Client: My target is a bacterial acyl carrier protein: MTREEIYERVNDVFRDVFDDDSITVTDETTAEDIEGWDSLEHVSLMMAIGTEFGIKIPLNKVNSMQNVGEMVDFIAETC

My starting nanobody, numbered sequentially along its chain, is: QVQLQESGGGLVQAGGSLRLSCAASGSILSDSIDGWYRQAPGKQRELVAAILSAGRLNYANSVKGRFTISRDNAANTVYLQMNSLKPEDTAVYYCNVIRRDSDGKVPEYWGQGTQVTVSS

Folding the sequences together gives this model.
Amino acid sequence: MTREEIYERVNDVFRDVFDDDSITVTDETTAEDIEGWDSLEHVSLMMAIGTEFGIKIPLNKVNSMQNVGEMVDFIAETC
Amino acid sequence: QVQLQESGGGLVQAGGSLRLSCAASGSILSDSIDGWYRQAPGKQRELVAAILSAGRLNYANSVKGRFTISRDNAANTVYLQMNSLKPEDTAVYYCNVIRRDSDGKVPEYWGQGTQVTVSS
């Protein structure tokens, strides 16, 4: 799965979770860039990502990710 | 601060139905992630279904169309309706709640689990 294919699916999850079809994320996207992305919503987002890709995201990874680039790196390494 | 008590497990024939309940005390189940996990012998605990913080429903592929998660806010209770049960659904089912505390952290709470056994 290419990084471009991963981003297409990640964007779909973000748009669904935040109910905002205008969201397009990049490697540098952080919680500060998206309204409503607080600690609880971060957990929701990670659960939704895990379901989308059929992977388990360990709690230590959930807690340590600083941006979407790290999320996509993990998906690429795991899928 | 949140205490969870599961009920509704038991033995059922394949094709049957069960409804699990998870009563929460100590806090209201609003602004939370509420979920059901299961663990079969020799396997890792896995997510079955969750109600995410914005109310979005999230189901494992293996249970889609058969299981329904819901919440009754007045009863402070989360339910898992399990229909068309299969022997592979046999597991201990755990209630899980994640909610924001006053410090902005997101502690996680677990019930003791309830056994579901599906015989052929």

How does it sit?

Consultant: All structures and binding outcomes here come from modelling, not experiment. The binder's Ile33, in CDR1, lies across the target's helical residues Leu40, Val43, Ser44 and Met47. CDR2 meets the same helix and reaches Asp16, while CDR3 covers Asp38 to Leu40. From the framework, Leu47 touches target Met47 and Gln44 hydrogen-bonds to target Lys56.

Client: What does glycine 104 to tyrosine do to the binder's CDR3?

Consultant: The glycine only grazes target Ser39. Predicted affinity is about the same. Tyrosine gets no more involved, so the start remains the working design, against which each mutant is compared.

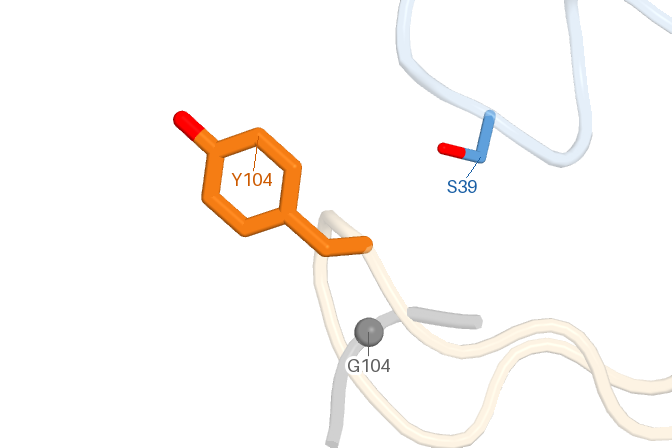
Glycine 104 to tyrosine beside target Ser39, with the old side chain gray, the new one orange and the target blue. Throughout, dashed lines are the polar contacts of just the one model drawn; some don't hold up in repeat predictions, and the text doesn't count them.

Client: And leucine 29 to proline with aspartate 31 to asparagine, in CDR1?

Consultant: Leu29 has no lasting target contact, and Asp31 brushes target Leu40. The pair is predicted to be tolerated, without benefit. Pro29 stays uninvolved, and Asn31 settles against Leu40 as the binder's Arg100 leaves it, perhaps an even trade.

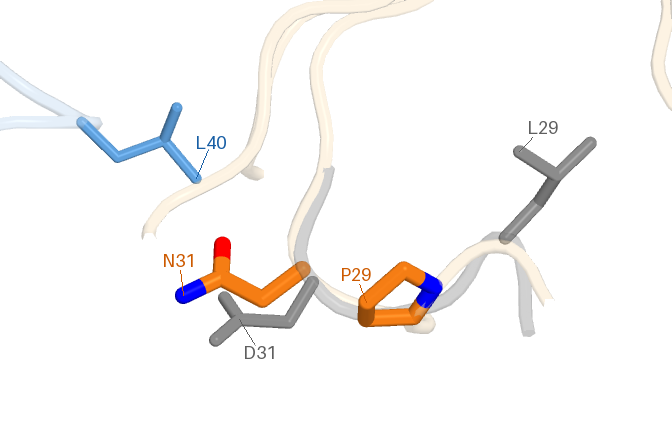
Aspartate 31 to asparagine and leucine 29 to proline, with target Leu40.

Client: What about serine 30 to arginine with arginine 56 to phenylalanine?

Consultant: Ser30 in CDR1 makes no regular contact, while Arg56 in CDR2 forms a salt bridge with target Asp16. The modelled interface improves, and this becomes the working design. Arg30 stays off the target, and Phe56 rests against Asp16. The salt bridge appears dispensable, though neither substitution can be credited alone.

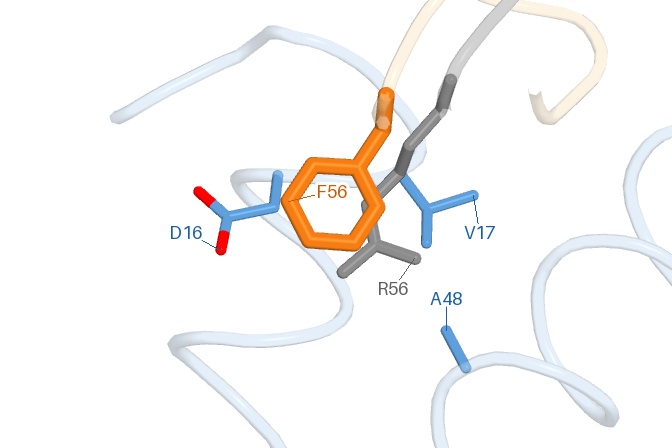
Arginine 56 to phenylalanine near target Asp16, Val17 and Ala48.

Client: Alanine 54 to arginine, in CDR2?

Consultant: The alanine just skims target Val17 and Glu41. The substitution is predicted to boost binding and is carried forward. Arg54 lies against Phe18 and Glu41, hydrogen-bonding to the former's backbone and salt-bridging the latter. Its length and positive charge probably suit this acidic patch.

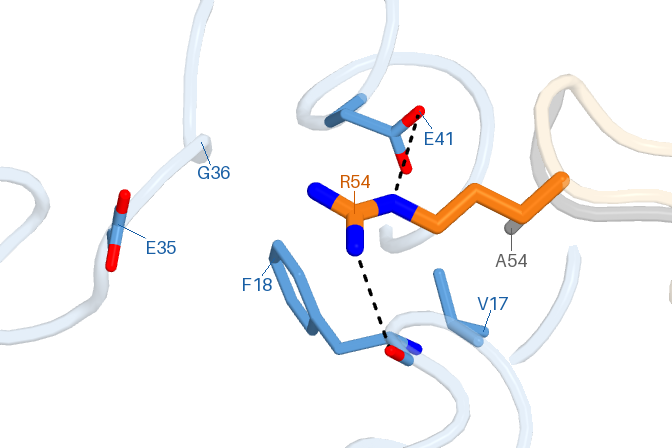
Alanine 54 to arginine among target Val17, Phe18 and Glu41.

Client: Suppose we combine serine 53 to tyrosine, arginine 54 to tyrosine and arginine 99 to tryptophan?

Consultant: Ser53 in CDR2 touches target Leu40 and hydrogen-bonds to Glu41 and Ser44. Arg54 engages Phe18 and Glu41, and Arg99 in CDR3 hardly meets Leu40. The mutant ranks far lower. It cannot be placed reliably on the target, so its contacts are unknown. Crowding by the rings and loss of polar bonds are plausible causes.

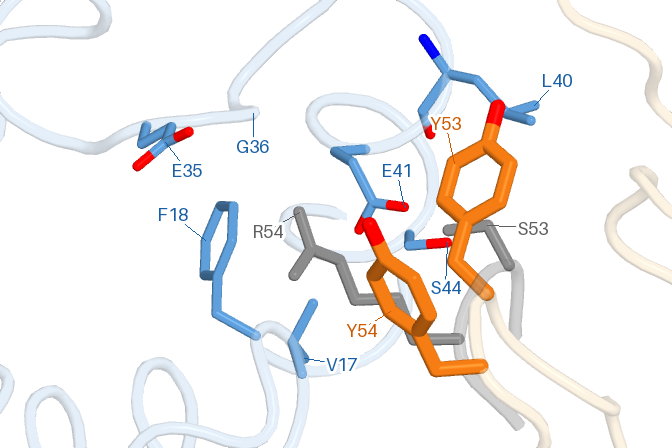
Serine 53 to tyrosine and arginine 54 to tyrosine, overlaid on the earlier pose near target Phe18, Leu40, Glu41 and Ser44.

Client: How does phenylalanine 56 to proline fare?

Consultant: The ring rests on target Asp16. With proline, predicted affinity is lower, so Phe56 stays. Proline still touches Asp16, leaving the drop unexplained by contacts; its smaller surface or rigid backbone may matter.

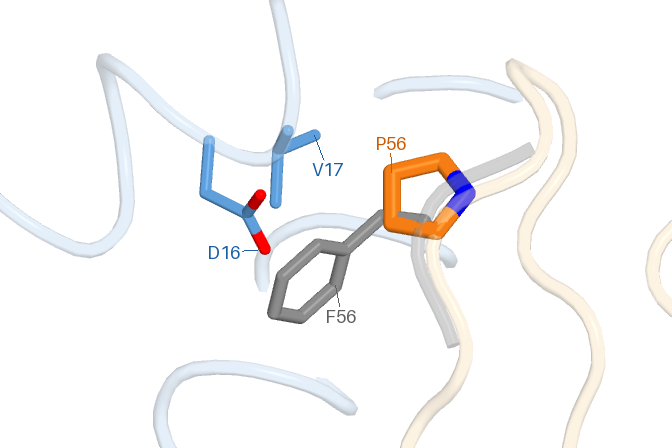
Phenylalanine 56 to proline beside target Asp16 and Val17.

Client: And isoleucine 33 to phenylalanine with serine 53 to aspartate?

Consultant: Ile33 spans the target helix from Leu40 to Met47, and Ser53 bonds to Glu41 and Ser44. Together the substitutions are predicted to be severely damaging. No dependable binding arrangement emerges. The ring may be too large, or the aspartate may repel Glu41, but the effects cannot be separated.

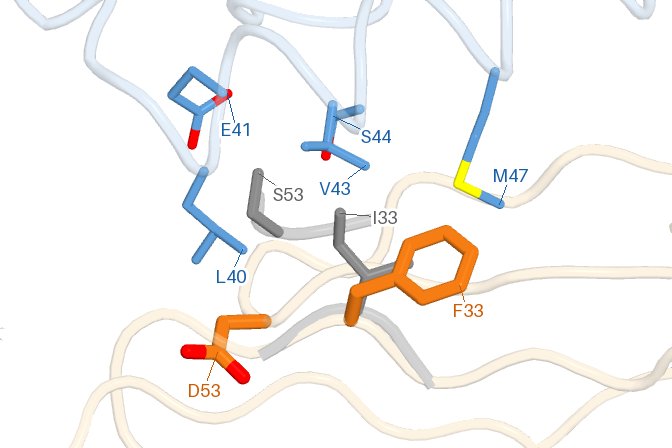
Isoleucine 33 to phenylalanine and serine 53 to aspartate, overlaid on the earlier pose with target Leu40, Glu41, Val43, Ser44 and Met47.

Client: Asparagine 58 to tyrosine, at the end of CDR2?

Consultant: The asparagine touches and hydrogen-bonds to target Thr51. The modelled interface deteriorates sharply. Tyr58 contacts Ala48 and Thr51 without that bond, and its ring is perhaps too bulky here.

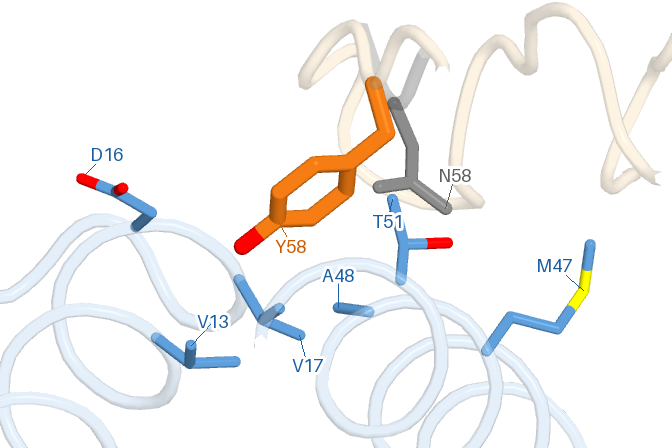
Asparagine 58 to tyrosine near target Met47, Ala48 and Thr51.

Client: What happens with arginine 54 to lysine?

Consultant: Arg54 has its bond to the target's Phe18 backbone and its bridge to Glu41. Predicted binding is essentially unchanged, and arginine stays. Lysine touches both residues without either bond, suggesting that a long, positive side chain is enough.

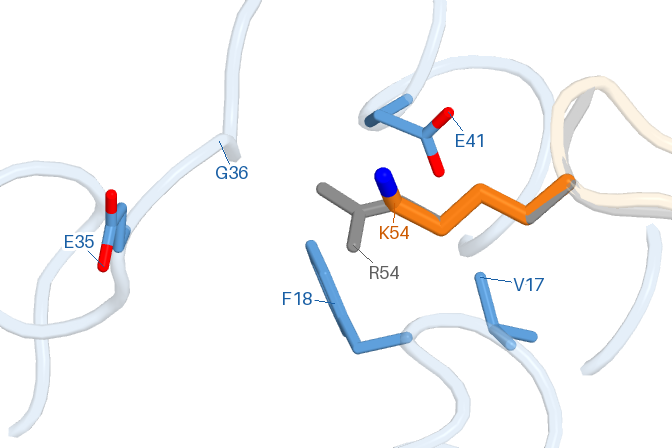
Arginine 54 to lysine near target Phe18 and Glu41.

Client: And glycine 104 to arginine?

Consultant: The glycine is still at the fringe of target Ser39. This mutant ranks about level and is not kept. Arginine also only grazes Ser39. The binder's Asp103 gains backbone hydrogen bonds with Ser39 but approaches the target's negative Asp38, effects that may cancel.

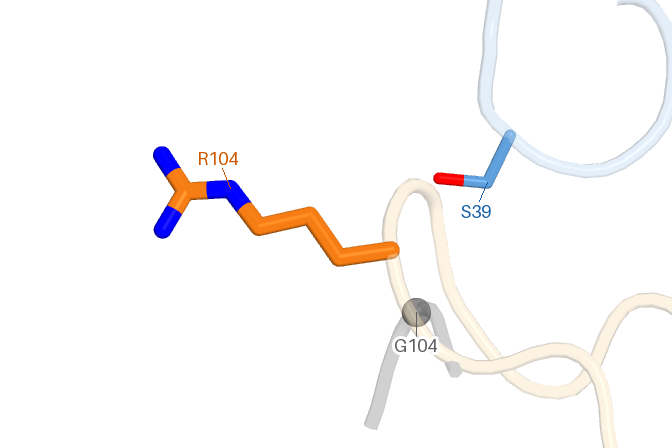
Glycine 104 to arginine beside target Ser39.

Client: Asparagine 58 to aspartate?

Consultant: Asn58 is the partner of target Thr51. The substitution is predicted to be neutral, so the working design stands. The similarly shaped aspartate keeps both contact and hydrogen bond, apparently at no cost from its charge.

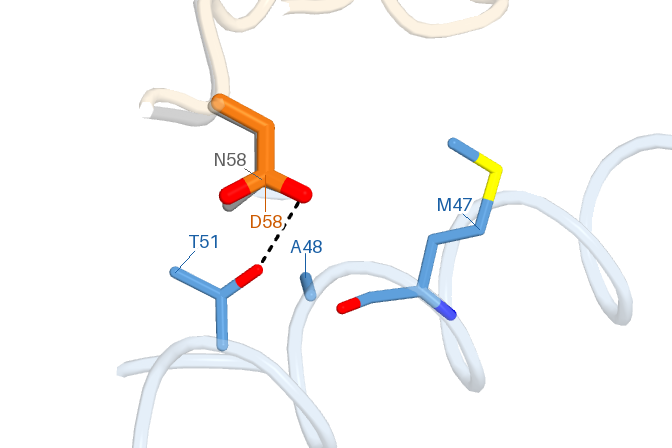
Asparagine 58 to aspartate near target Met47, Ala48 and Thr51.

Client: What of serine 53 to isoleucine?

Consultant: Serine sits against target Leu40, bonding to Glu41 and Ser44. Predicted affinity is much lower. Isoleucine touches all of them but retains only the backbone bond to Ser44. Nearby, the binder's Leu52 gains contact with Ala48, and Arg54 no longer lies against Glu41. A bulky, branched side chain may push the loop out of position.

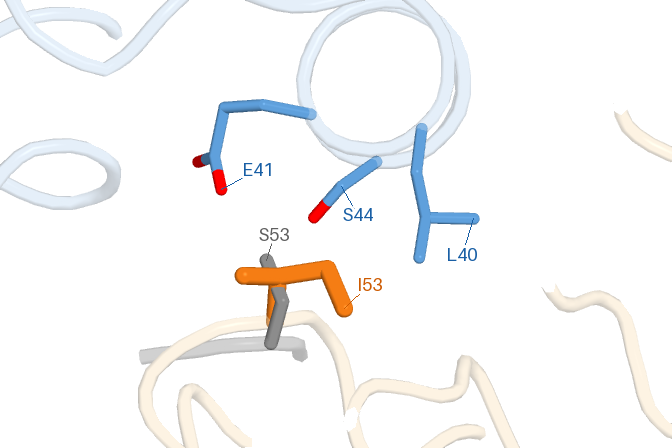
Serine 53 to isoleucine among target Leu40, Glu41 and Ser44.

Client: Take serine 32 to alanine, phenylalanine 56 to lysine and valine 106 to leucine together.

Consultant: Ser32 in CDR1 brushes target Leu40, Phe56 meets Asp16, and Val106 in CDR3 covers Ser39 and Leu40. The combination is predicted to diminish binding. Ala32 and Leu106 keep those contacts, Lys56 forms salt bridges with Asp16 and Asp19, and the binder's Arg100 gains a hydrogen bond to Ser39. These gains do not explain the decline, though losing the ring might.

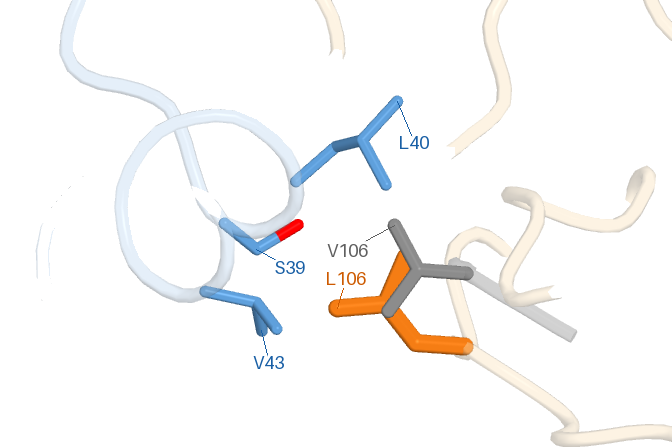
Valine 106 to leucine beside target Ser39, Leu40 and Val43.

Client: Arginine 54 to histidine?

Consultant: Arginine reaches target Phe18 and Glu41. The mutant ranks far below the working design. Histidine instead touches Val17 and bonds to its backbone. Shorter and mostly uncharged, it probably cannot serve Glu41 as arginine or lysine can.

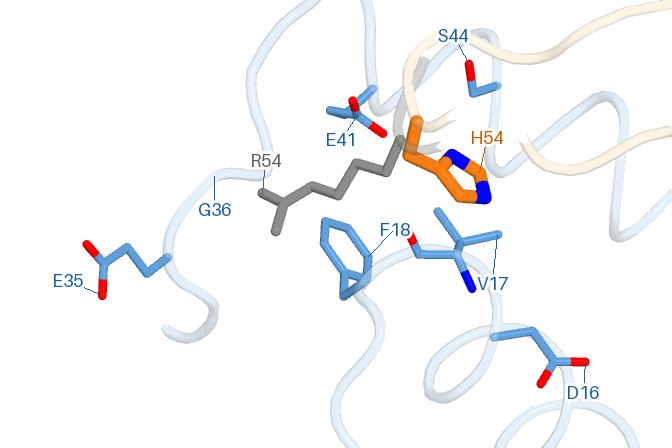
Arginine 54 to histidine near target Val17, Phe18 and Glu41.

Client: How about serine 53 to proline, asparagine 58 to leucine and valine 106 to leucine?

Consultant: Ser53 hydrogen-bonds to target Glu41 and Ser44, Asn58 bonds to Thr51, and Val106 touches Ser39 and Leu40. The set is predicted to be advantageous and becomes the working design. Those hydrogen bonds go: Pro53 nestles against Leu40 and Glu41, Leu58 against Met47 and Ala48, and Leu106 keeps valine's partners. The binder's Leu52 leaves Met47, and Arg54 lies less closely on Glu41 while keeping its salt bridge. A compact proline and added nonpolar contact may compensate, but no individual contribution is isolated.

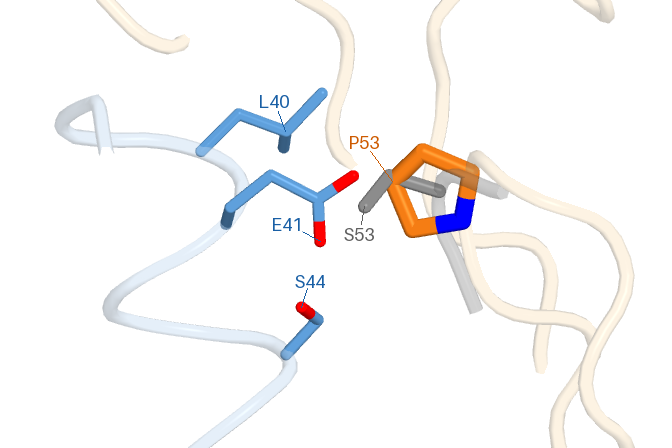
Serine 53 to proline among target Leu40, Glu41 and Ser44.

Client: Then leucine 106 to histidine?

Consultant: Leucine covers target Ser39 and Leu40. The modelled interface holds steady, and leucine stays. Histidine also reaches Val43 without evident benefit, so this position seems permissive.

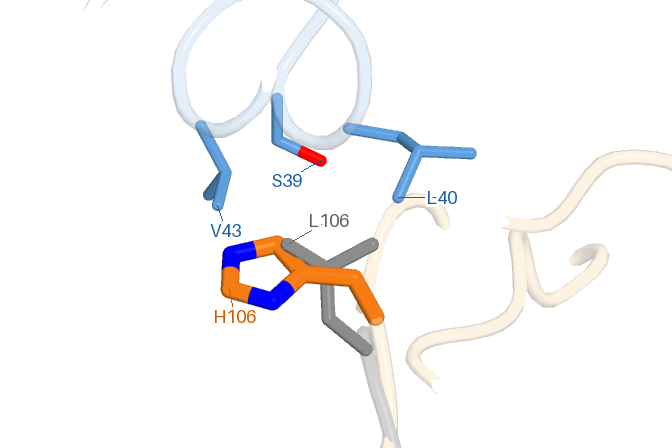
Leucine 106 to histidine beside target Ser39, Leu40 and Val43.

Client: And leucine 52 to valine, arginine 100 to glutamate and glycine 104 to arginine?

Consultant: Leu52 in CDR2 touches target Ser44, Arg100 in CDR3 salt-bridges Asp38 and leans on Leu40, and Gly104 skims Ser39. Predicted affinity is lower. Val52 keeps its contact and Arg104 has no stable one, while Glu100 puts negative charge near Asp38 and the binder's Ile98 loses Leu40. Repulsion is a likely contributor, though not tested alone.

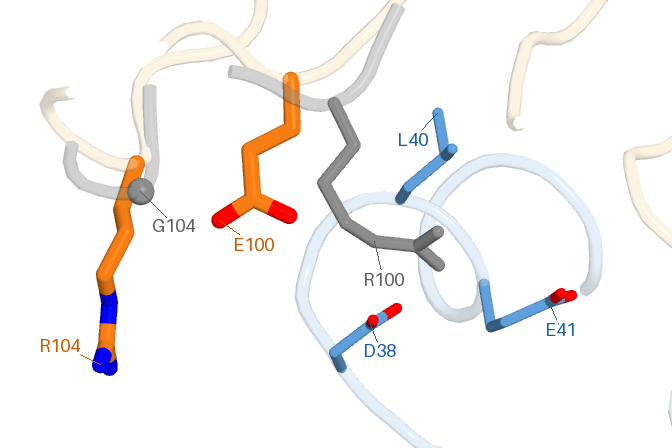
Arginine 100 to glutamate and glycine 104 to arginine, with target Asp38, Leu40 and Glu41.

Client: Which design is best overall?

Consultant: The one carrying Arg30, Pro53, Arg54, Phe56, Leu58 and Leu106. It ranks far higher than the start, with a confidently modelled interface: QVQLQESGGGLVQAGGSLRLSCAASGSILRDSIDGWYRQAPGKQRELVAAILPRGFLLYANSVKGRFTISRDNAANTVYLQMNSLKPEDTAVYYCNVIRRDSDGKLPEYWGQGTQVTVSS

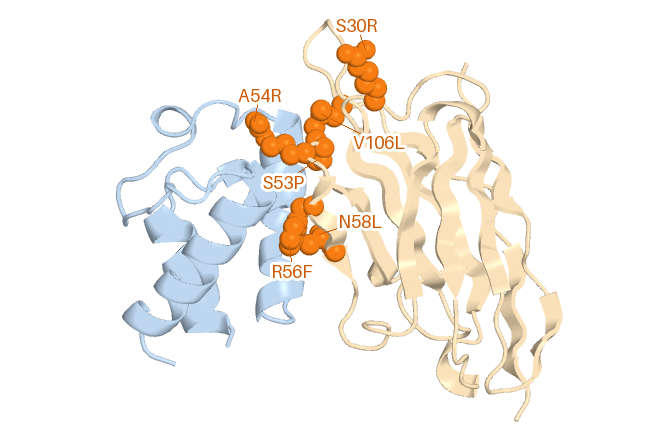
The final complex, with the target pale blue, the binder pale orange and side chains differing from the start as orange spheres.

Client: So what does this target want from a binder?

Consultant: The predictions favor nonpolar cover of the target helix from Leu40 to Ala48, supplied by the binder's Ile33, Leu47, Leu52, Pro53, Leu58, Ile98 and Leu106. They also favor positive charge in particular places: arginine or lysine at binder position 54, facing Glu41, and probably arginine at 100, facing Asp38. Near Asp16, designs with phenylalanine at 56 do better than those with a salt bridge, although other substitutions accompany each comparison.

Binder position 53 seems to need a compact residue, serine or, in the final combination, proline. Position 58 accepts asparagine or aspartate, or leucine in that same combination, while 104 offers little. The predictions argue against isoleucine at 53, histidine at 54, proline at 56 and tyrosine at 58 and, less certainly, against rings as large as phenylalanine at 33 or 53 and negative charge facing target Asp38 or Glu41.